# A helical minibinder against a GyrI-like protein

A methionine juts from a helix of the target, a GyrI-like domain-containing protein from Euryarchaeota, and a 69-residue minibinder gathers leucine, phenylalanine and arginine side chains around it. All structures and binding effects here are computed, not measured.

Target sequence: MEIKLKKTEEKQVAYIFYTGPVEDMGDLIGEIVDWMMAQNVEMTGPPYSAYYTSPAEVAPQDMQYEMGVPFAGQASEAGKVKIKTMPVQKVISAIHKGPYSEVGPVYEVLMNKVIEDGYQMIGAPIEIYFNSPMEVPESDLLTEIQFPVVKI

Starting binder: SEEDDEEIKKLLKELKEKFGFSTYLLFLIFIFAKSKGRQKELIEVLKESLKSDDKEDVKKAFRKFFQSR

Structure prediction before any mutation:
């Protein structure tokens, strides 16, 4: 697995922050897509999620996470949908090729790399979904996992 | 079902070709329908949308689909 240190780009995102089971993510997706159509905005890149808690550490109803989309244009927050600018960040990252259910080991590899290289986490891990099961078999899905970091 | 999933993928690709919706948006529509077990309903929405020549009518149909539970 190739691990990269890189800087992200600044981007505007529309997102929902949610406390509850990850199985509820479909509801967040529906609200975000409805919001995009109501605001007449277009996505500028892949959807993402960010996980502020680990399923190993909290009960499912206490999971804290967000689902979001990068977009261009002027828009207003509505319902649960909020808008923020994701800043330029240094990340330690890897690309997972395979089913979404198999991303777990990537988190261990990245955390070990953060420790080995003397970095400190400064934010929640981010998953970025570069392609979709509409385009490729599950074995060819590409998900980037990004750990936002700073050097101590 | 797998058969419904394959029909949806086919119809979404046709919708992209006809109206120019982004692949990322269509991906989110597909995942939403699967998460709700509403694949058969989505198939009917997609088939009806492909009969339209007006992208705004298609957007309205999707909004109705997302707003119903």

That methionine is Met37. Binder helix 4 runs alongside it, meeting target Asp34 and Asn40. Binder helix 2 covers the hydrophobic patch of target Ile29, Val33 and Met43 and, together with helix 1, reaches the target loop from Ser132 to Glu135. Each trial makes one mutation in the parent, meaning the best design so far.

## Around the target's Met37 helix

I29Y leaves the design a far weaker binder in prediction, and is dropped. The binder's Ile29, on helix 2, only grazes target Val33 and Met37, and with tyrosine there the complex cannot be modelled reliably. The ring may be too bulky for the space, though there are no new contacts to check this against.

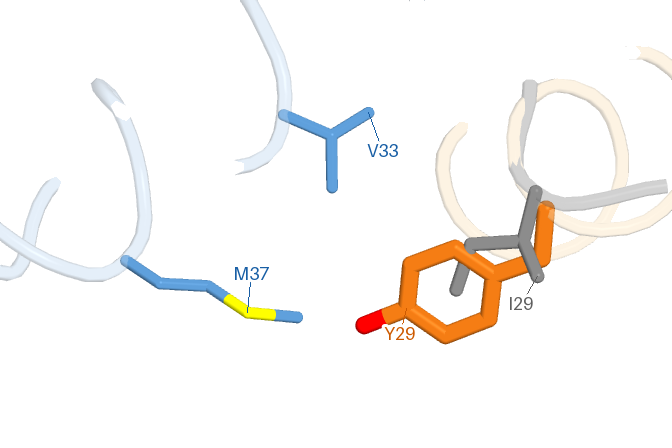
Binder mutation I29Y beside target Val33 and Met37, with the old side chain gray, the new one orange and target residues blue. Dashes in these pictures mark polar contacts in a single prediction; the description keeps to bonds found in a majority of the models.

Our model estimates that R63K diminishes binding, so the arginine stays. From helix 4, Arg63 forms a salt bridge with target Asp34 and lies against Met37 and Ala38. Lysine keeps only the Met37 contact. Positive charge alone seems insufficient, and the reach and broad guanidinium group of arginine probably matter.

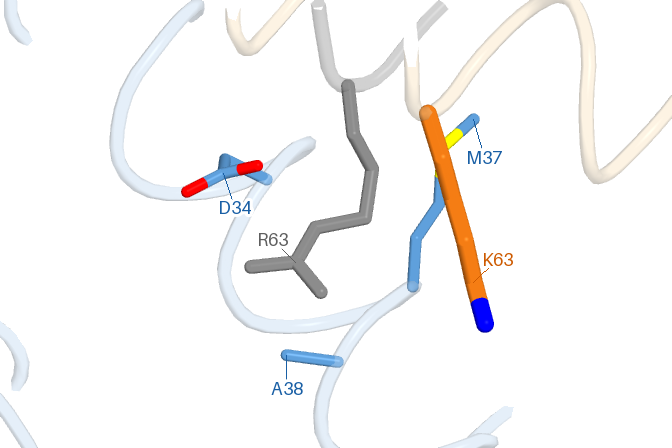
R63K with target Asp34, Met37 and Ala38.

Taken alone, the E56R variant is expected to bind about as tightly as the parent, and it is not kept. Glu56, on binder helix 4, just brushes target Asn40, and arginine finds no lasting partner. Indifference to a charge reversal suggests a position outside the working interface.

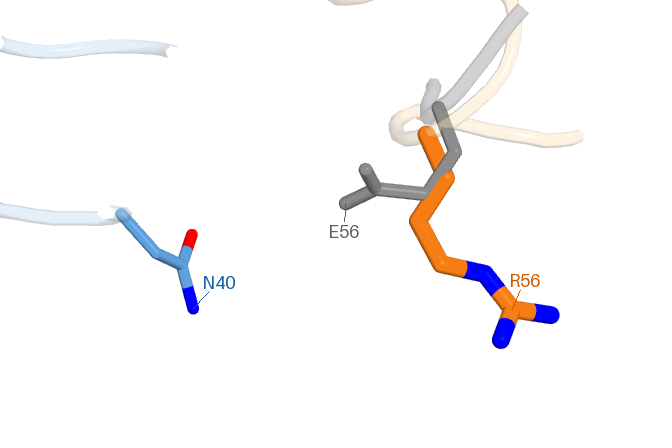
E56R with target Asn40.

F66L gives a stronger predicted binder, which becomes the parent. Phe66 on helix 4 rests against target Gly30, Val33 and Met37, whereas leucine sits on Val33 and Asp34. Elsewhere, binder Ile29 settles onto target Val33, binder Gln67 onto Asp34, and binder Tyr24 hydrogen-bonds to the backbone of target Phe130. Binder Phe27, Phe30 and Phe32 lose touch with target Tyr129, Pro133 and Gly26, respectively. The smaller side chain may let the whole binder reseat against the target helix.

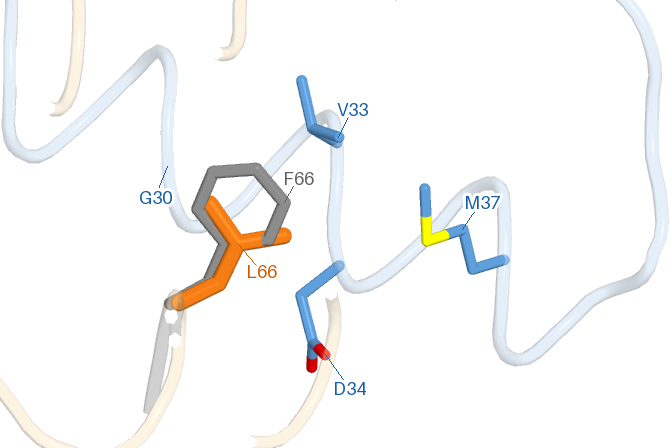
F66L with target Gly30, Val33, Asp34 and Met37.

## Binder helix 2 and the target loops

By our estimate, F30E hardly changes binding, and the parent stands. Binder Phe30 now only skims target Met134, while glutamate lies against it and hydrogen-bonds to Ser132. Binder Phe27 trades target Pro133 for Tyr129 and Asn131, and binder Tyr24 loses its backbone hydrogen bond. The gains and losses plausibly cancel.

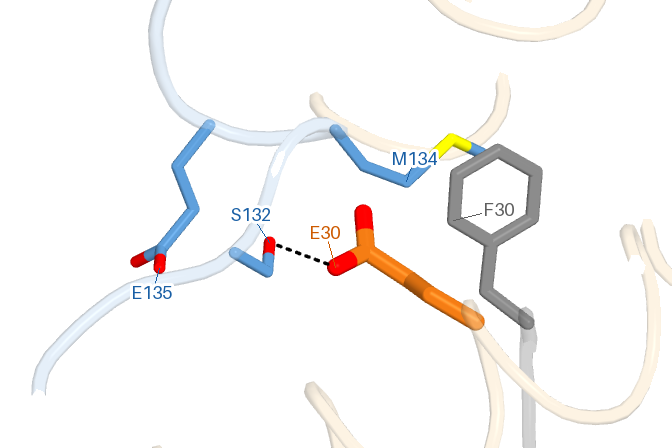
F30E with target Ser132, Met134 and Glu135.

On its own, L25E is predicted to hold the target about as well as the parent, and is set aside. Binder Leu25 touches target Val33 and Met37, and glutamate retains Met37. Its methylene groups may supply enough nonpolar surface while the carboxylate stays in water.

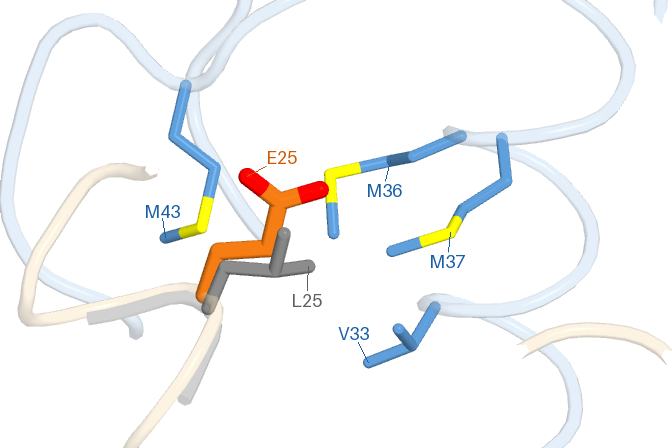
L25E with target Val33, Met36, Met37 and Met43.

I31G leaves a roughly equal binder in the model and is not carried forward. Binder Ile31 leans on the target's Ile29, and glycine makes no persistent contact. That interaction appears to be worth little, since even a residue that usually destabilizes helices is tolerated.

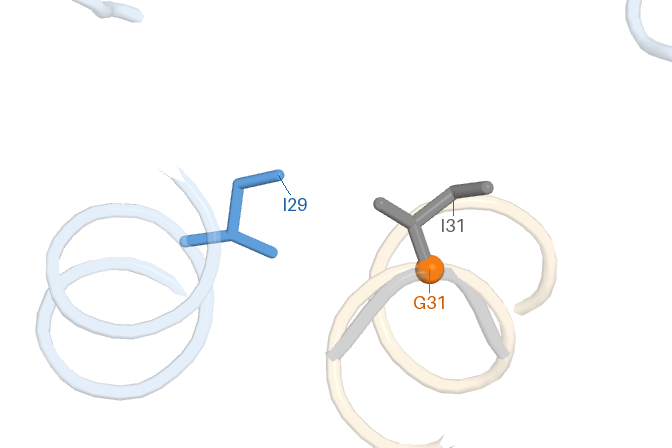
I31G with target Ile29.

The model finds essentially no change in binding for F30Y, so phenylalanine remains. Tyrosine turns the binder's glancing touch on target Met134 into proper packing, to no evident benefit. With phenylalanine, glutamate and tyrosine all faring alike, position 30 looks permissive.

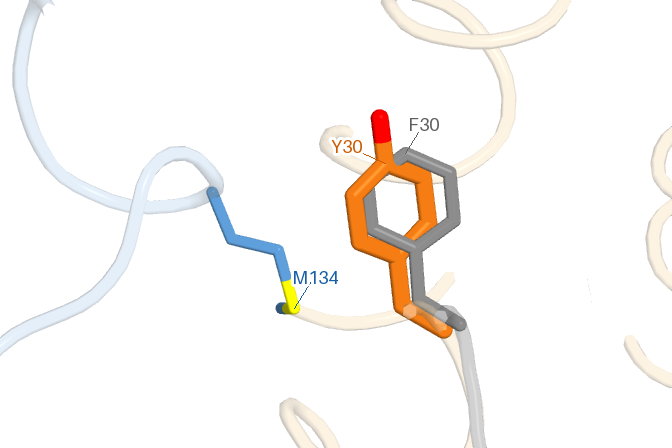
F30Y with target Met134.

The L26V variant is expected to bind about as tightly as the parent, which is retained. Valine meets target Met134 just as binder Leu26 does, and binder Phe30 closes onto the same methionine. The flexible methionine side chain can probably accommodate either arrangement.

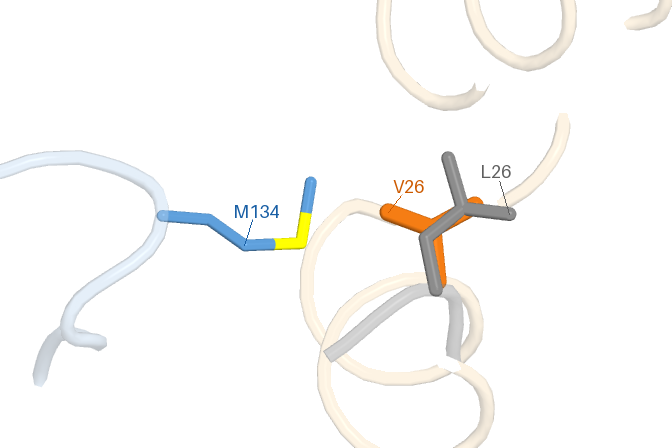
L26V with target Met134.

Y24R makes the design a stronger binder in prediction and joins F66L in the parent. Binder Tyr24 lies along target Met43, Gly45, Pro46 and Pro47 and bonds to the Phe130 backbone. Arginine keeps Met43, Gly45 and Pro46 but gives up the rest. Around target Met134, binder Phe30 comes in as Leu12 and Leu26 withdraw, and binder Phe27 replaces Thr23 at target Glu135. Arginine's long stem may cover the loop while its charge suits a generally acidic target, but no new salt bridge appears, and the contacts do not really explain the gain.

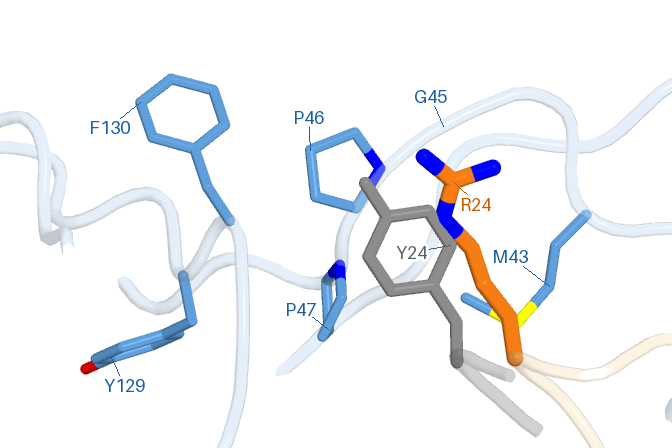
Y24R with target Met43, Gly45, Pro46, Pro47, Tyr129 and Phe130.

## The face of binder helix 4

Our model estimates that K59E sharply diminishes binding, so it is discarded. Binder Lys59 hydrogen-bonds to target Asn40, whereas glutamate loses that bond and scarcely reaches Met37. The missing bond and an added negative charge facing an acidic target may both contribute.

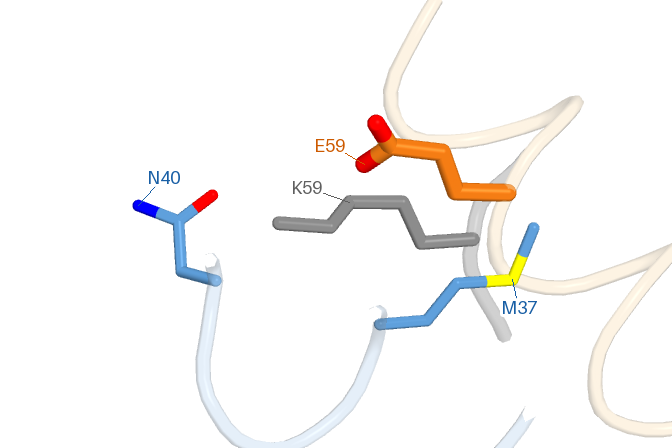
K59E with target Met37 and Asn40.

Taken alone, F62G is predicted to bind far less tightly than the parent, and is not kept. The ring of binder Phe62 lies against target Met37, a favorable pairing of aromatic and sulfur-bearing side chains, and glycine offers no stable contact in its place. Glycine may also loosen helix 4 or the binder's own core.

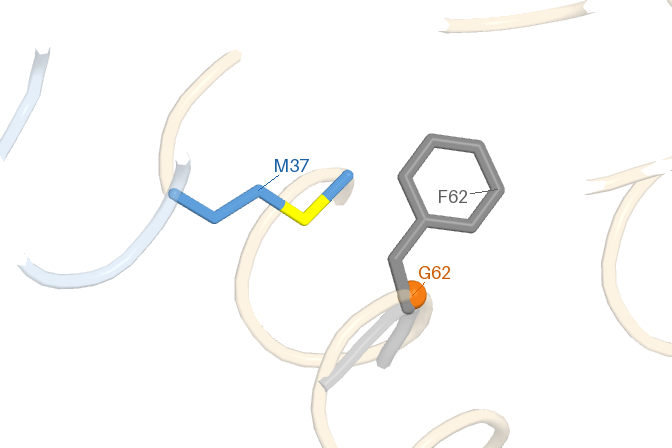
F62G with target Met37.

R63E leaves a much weaker predicted binder, and the parent is unchanged. Like lysine earlier, glutamate keeps target Met37 but loses Ala38 and the salt bridge to Asp34. It also puts a carboxylate near that aspartate, and repulsion could explain why the penalty is so large.

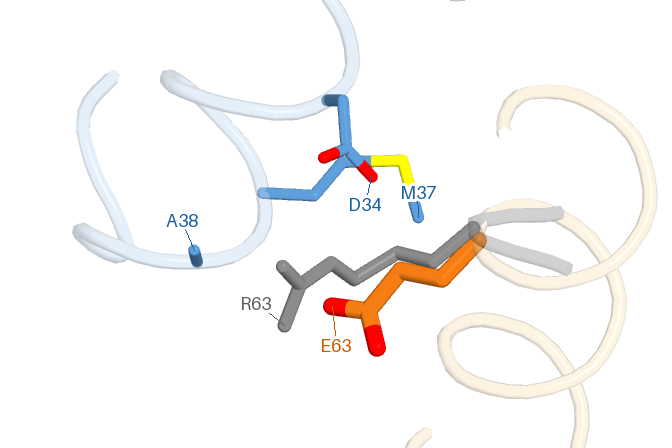
R63E with target Asp34, Met37 and Ala38.

## The hydrophobic patch and its rim

The computed effect of L28V is a large loss of binding, so leucine stays. Leu28 reaches from binder helix 2 in among target Ile29, Val33 and Met43. With valine, the model finds no trustworthy placement for the binder. A shorter, beta-branched side chain presumably cannot fill this hollow, however hydrophobic it is.

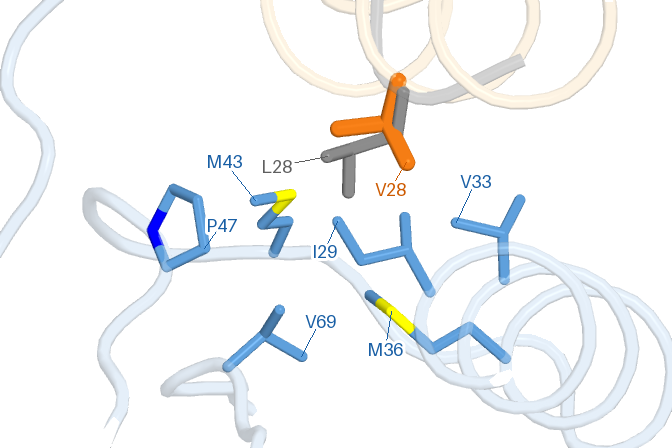
L28V with target Ile29, Val33, Met36, Met43, Pro47 and Val69.

By itself, S35Q is expected to bind less tightly than the parent, and it is dropped. Ser35 on binder helix 2 hardly meets target Gly26, while glutamine presses against it and hydrogen-bonds to its backbone. Binder Lys9 also bonds to the target Pro133 backbone, binder Leu12 regains Met134, and binder Phe27 moves from target Glu135 to Ser132. These contacts do not account for the loss: a busier interface need not be a better one.

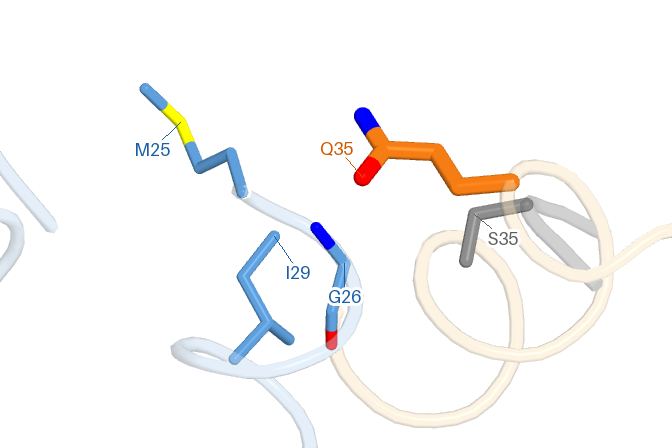
S35Q with target Met25, Gly26 and Ile29.

## Around the target's Met134 loop

F27S yields a stronger binder in the model and is carried forward. Phe27 on helix 2 lies against target Met134 and Glu135, while serine keeps Met134 and adds a hydrogen bond to Ser132. Binder Lys9 recovers its bond to the target Pro133 backbone, and binder Leu12 and Thr23 return to target Met134 and Glu135, respectively, although binder Leu25 lets go of Val33. A small polar residue may allow the loop to nestle closer than the ring does.

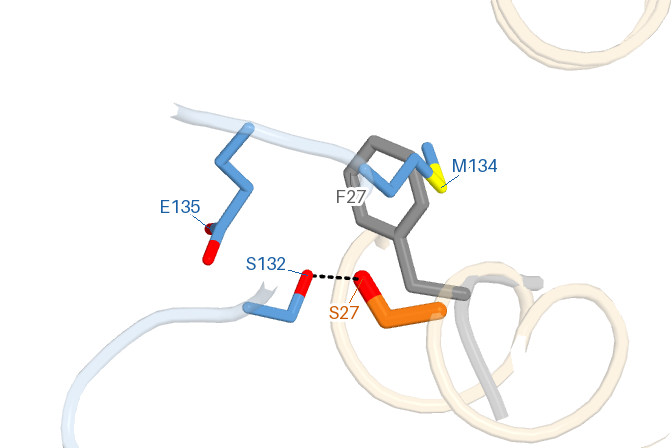
F27S with target Ser132, Met134 and Glu135.

Our model estimates that K9V leaves binding about the same, so it is not adopted. Valine on binder helix 1 preserves the contact with target Met134 but cannot make lysine's hydrogen bond to the Pro133 backbone. That bond seems to add little, perhaps because water competes for it.

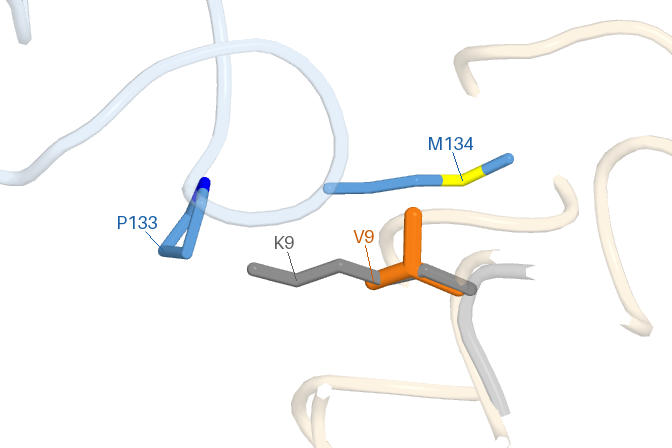
K9V with target Pro133 and Met134.

## The interface as a whole

The best design carries F66L, Y24R and F27S. It is predicted to bind far better than the starting design, and its interface is modelled with confidence.

Final binder: SEEDDEEIKKLLKELKEKFGFSTRLLSLIFIFAKSKGRQKELIEVLKESLKSDDKEDVKKAFRKFLQSR

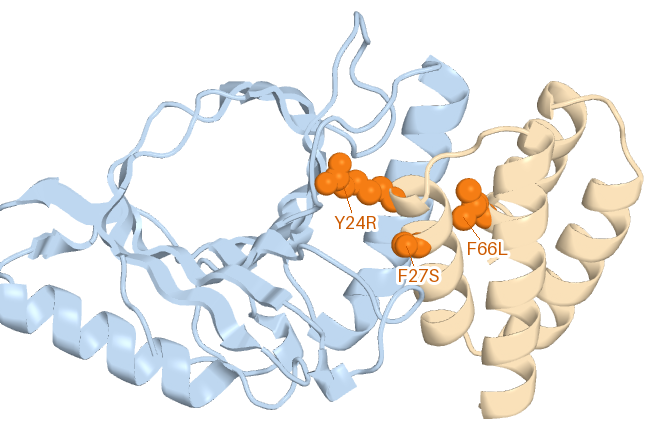
The final complex, with the target pale blue, the binder pale orange and the side chains changed by Y24R, F27S and F66L as orange spheres.

The predictions favor a binder anchored by Leu28 in the target's hydrophobic patch, by Phe62 against target Met37, and by Arg63 and Lys59 paired with target Asp34 and Asn40. Around those anchors they prefer replacements for the starting aromatic rings: a compact leucine at binder position 66, a long, basic arginine at 24, and a small, hydrogen-bonding serine at 27. Binder positions 9, 25, 26, 30, 31 and 56 tolerate the substitutions tried, each made singly.

The same predictions argue against acidic residues at binder positions 59 and 63, lysine as a stand-in for Arg63, trimming Leu28 to valine or Phe62 to glycine, and enlarging binder Ile29 to tyrosine or Ser35 to glutamine.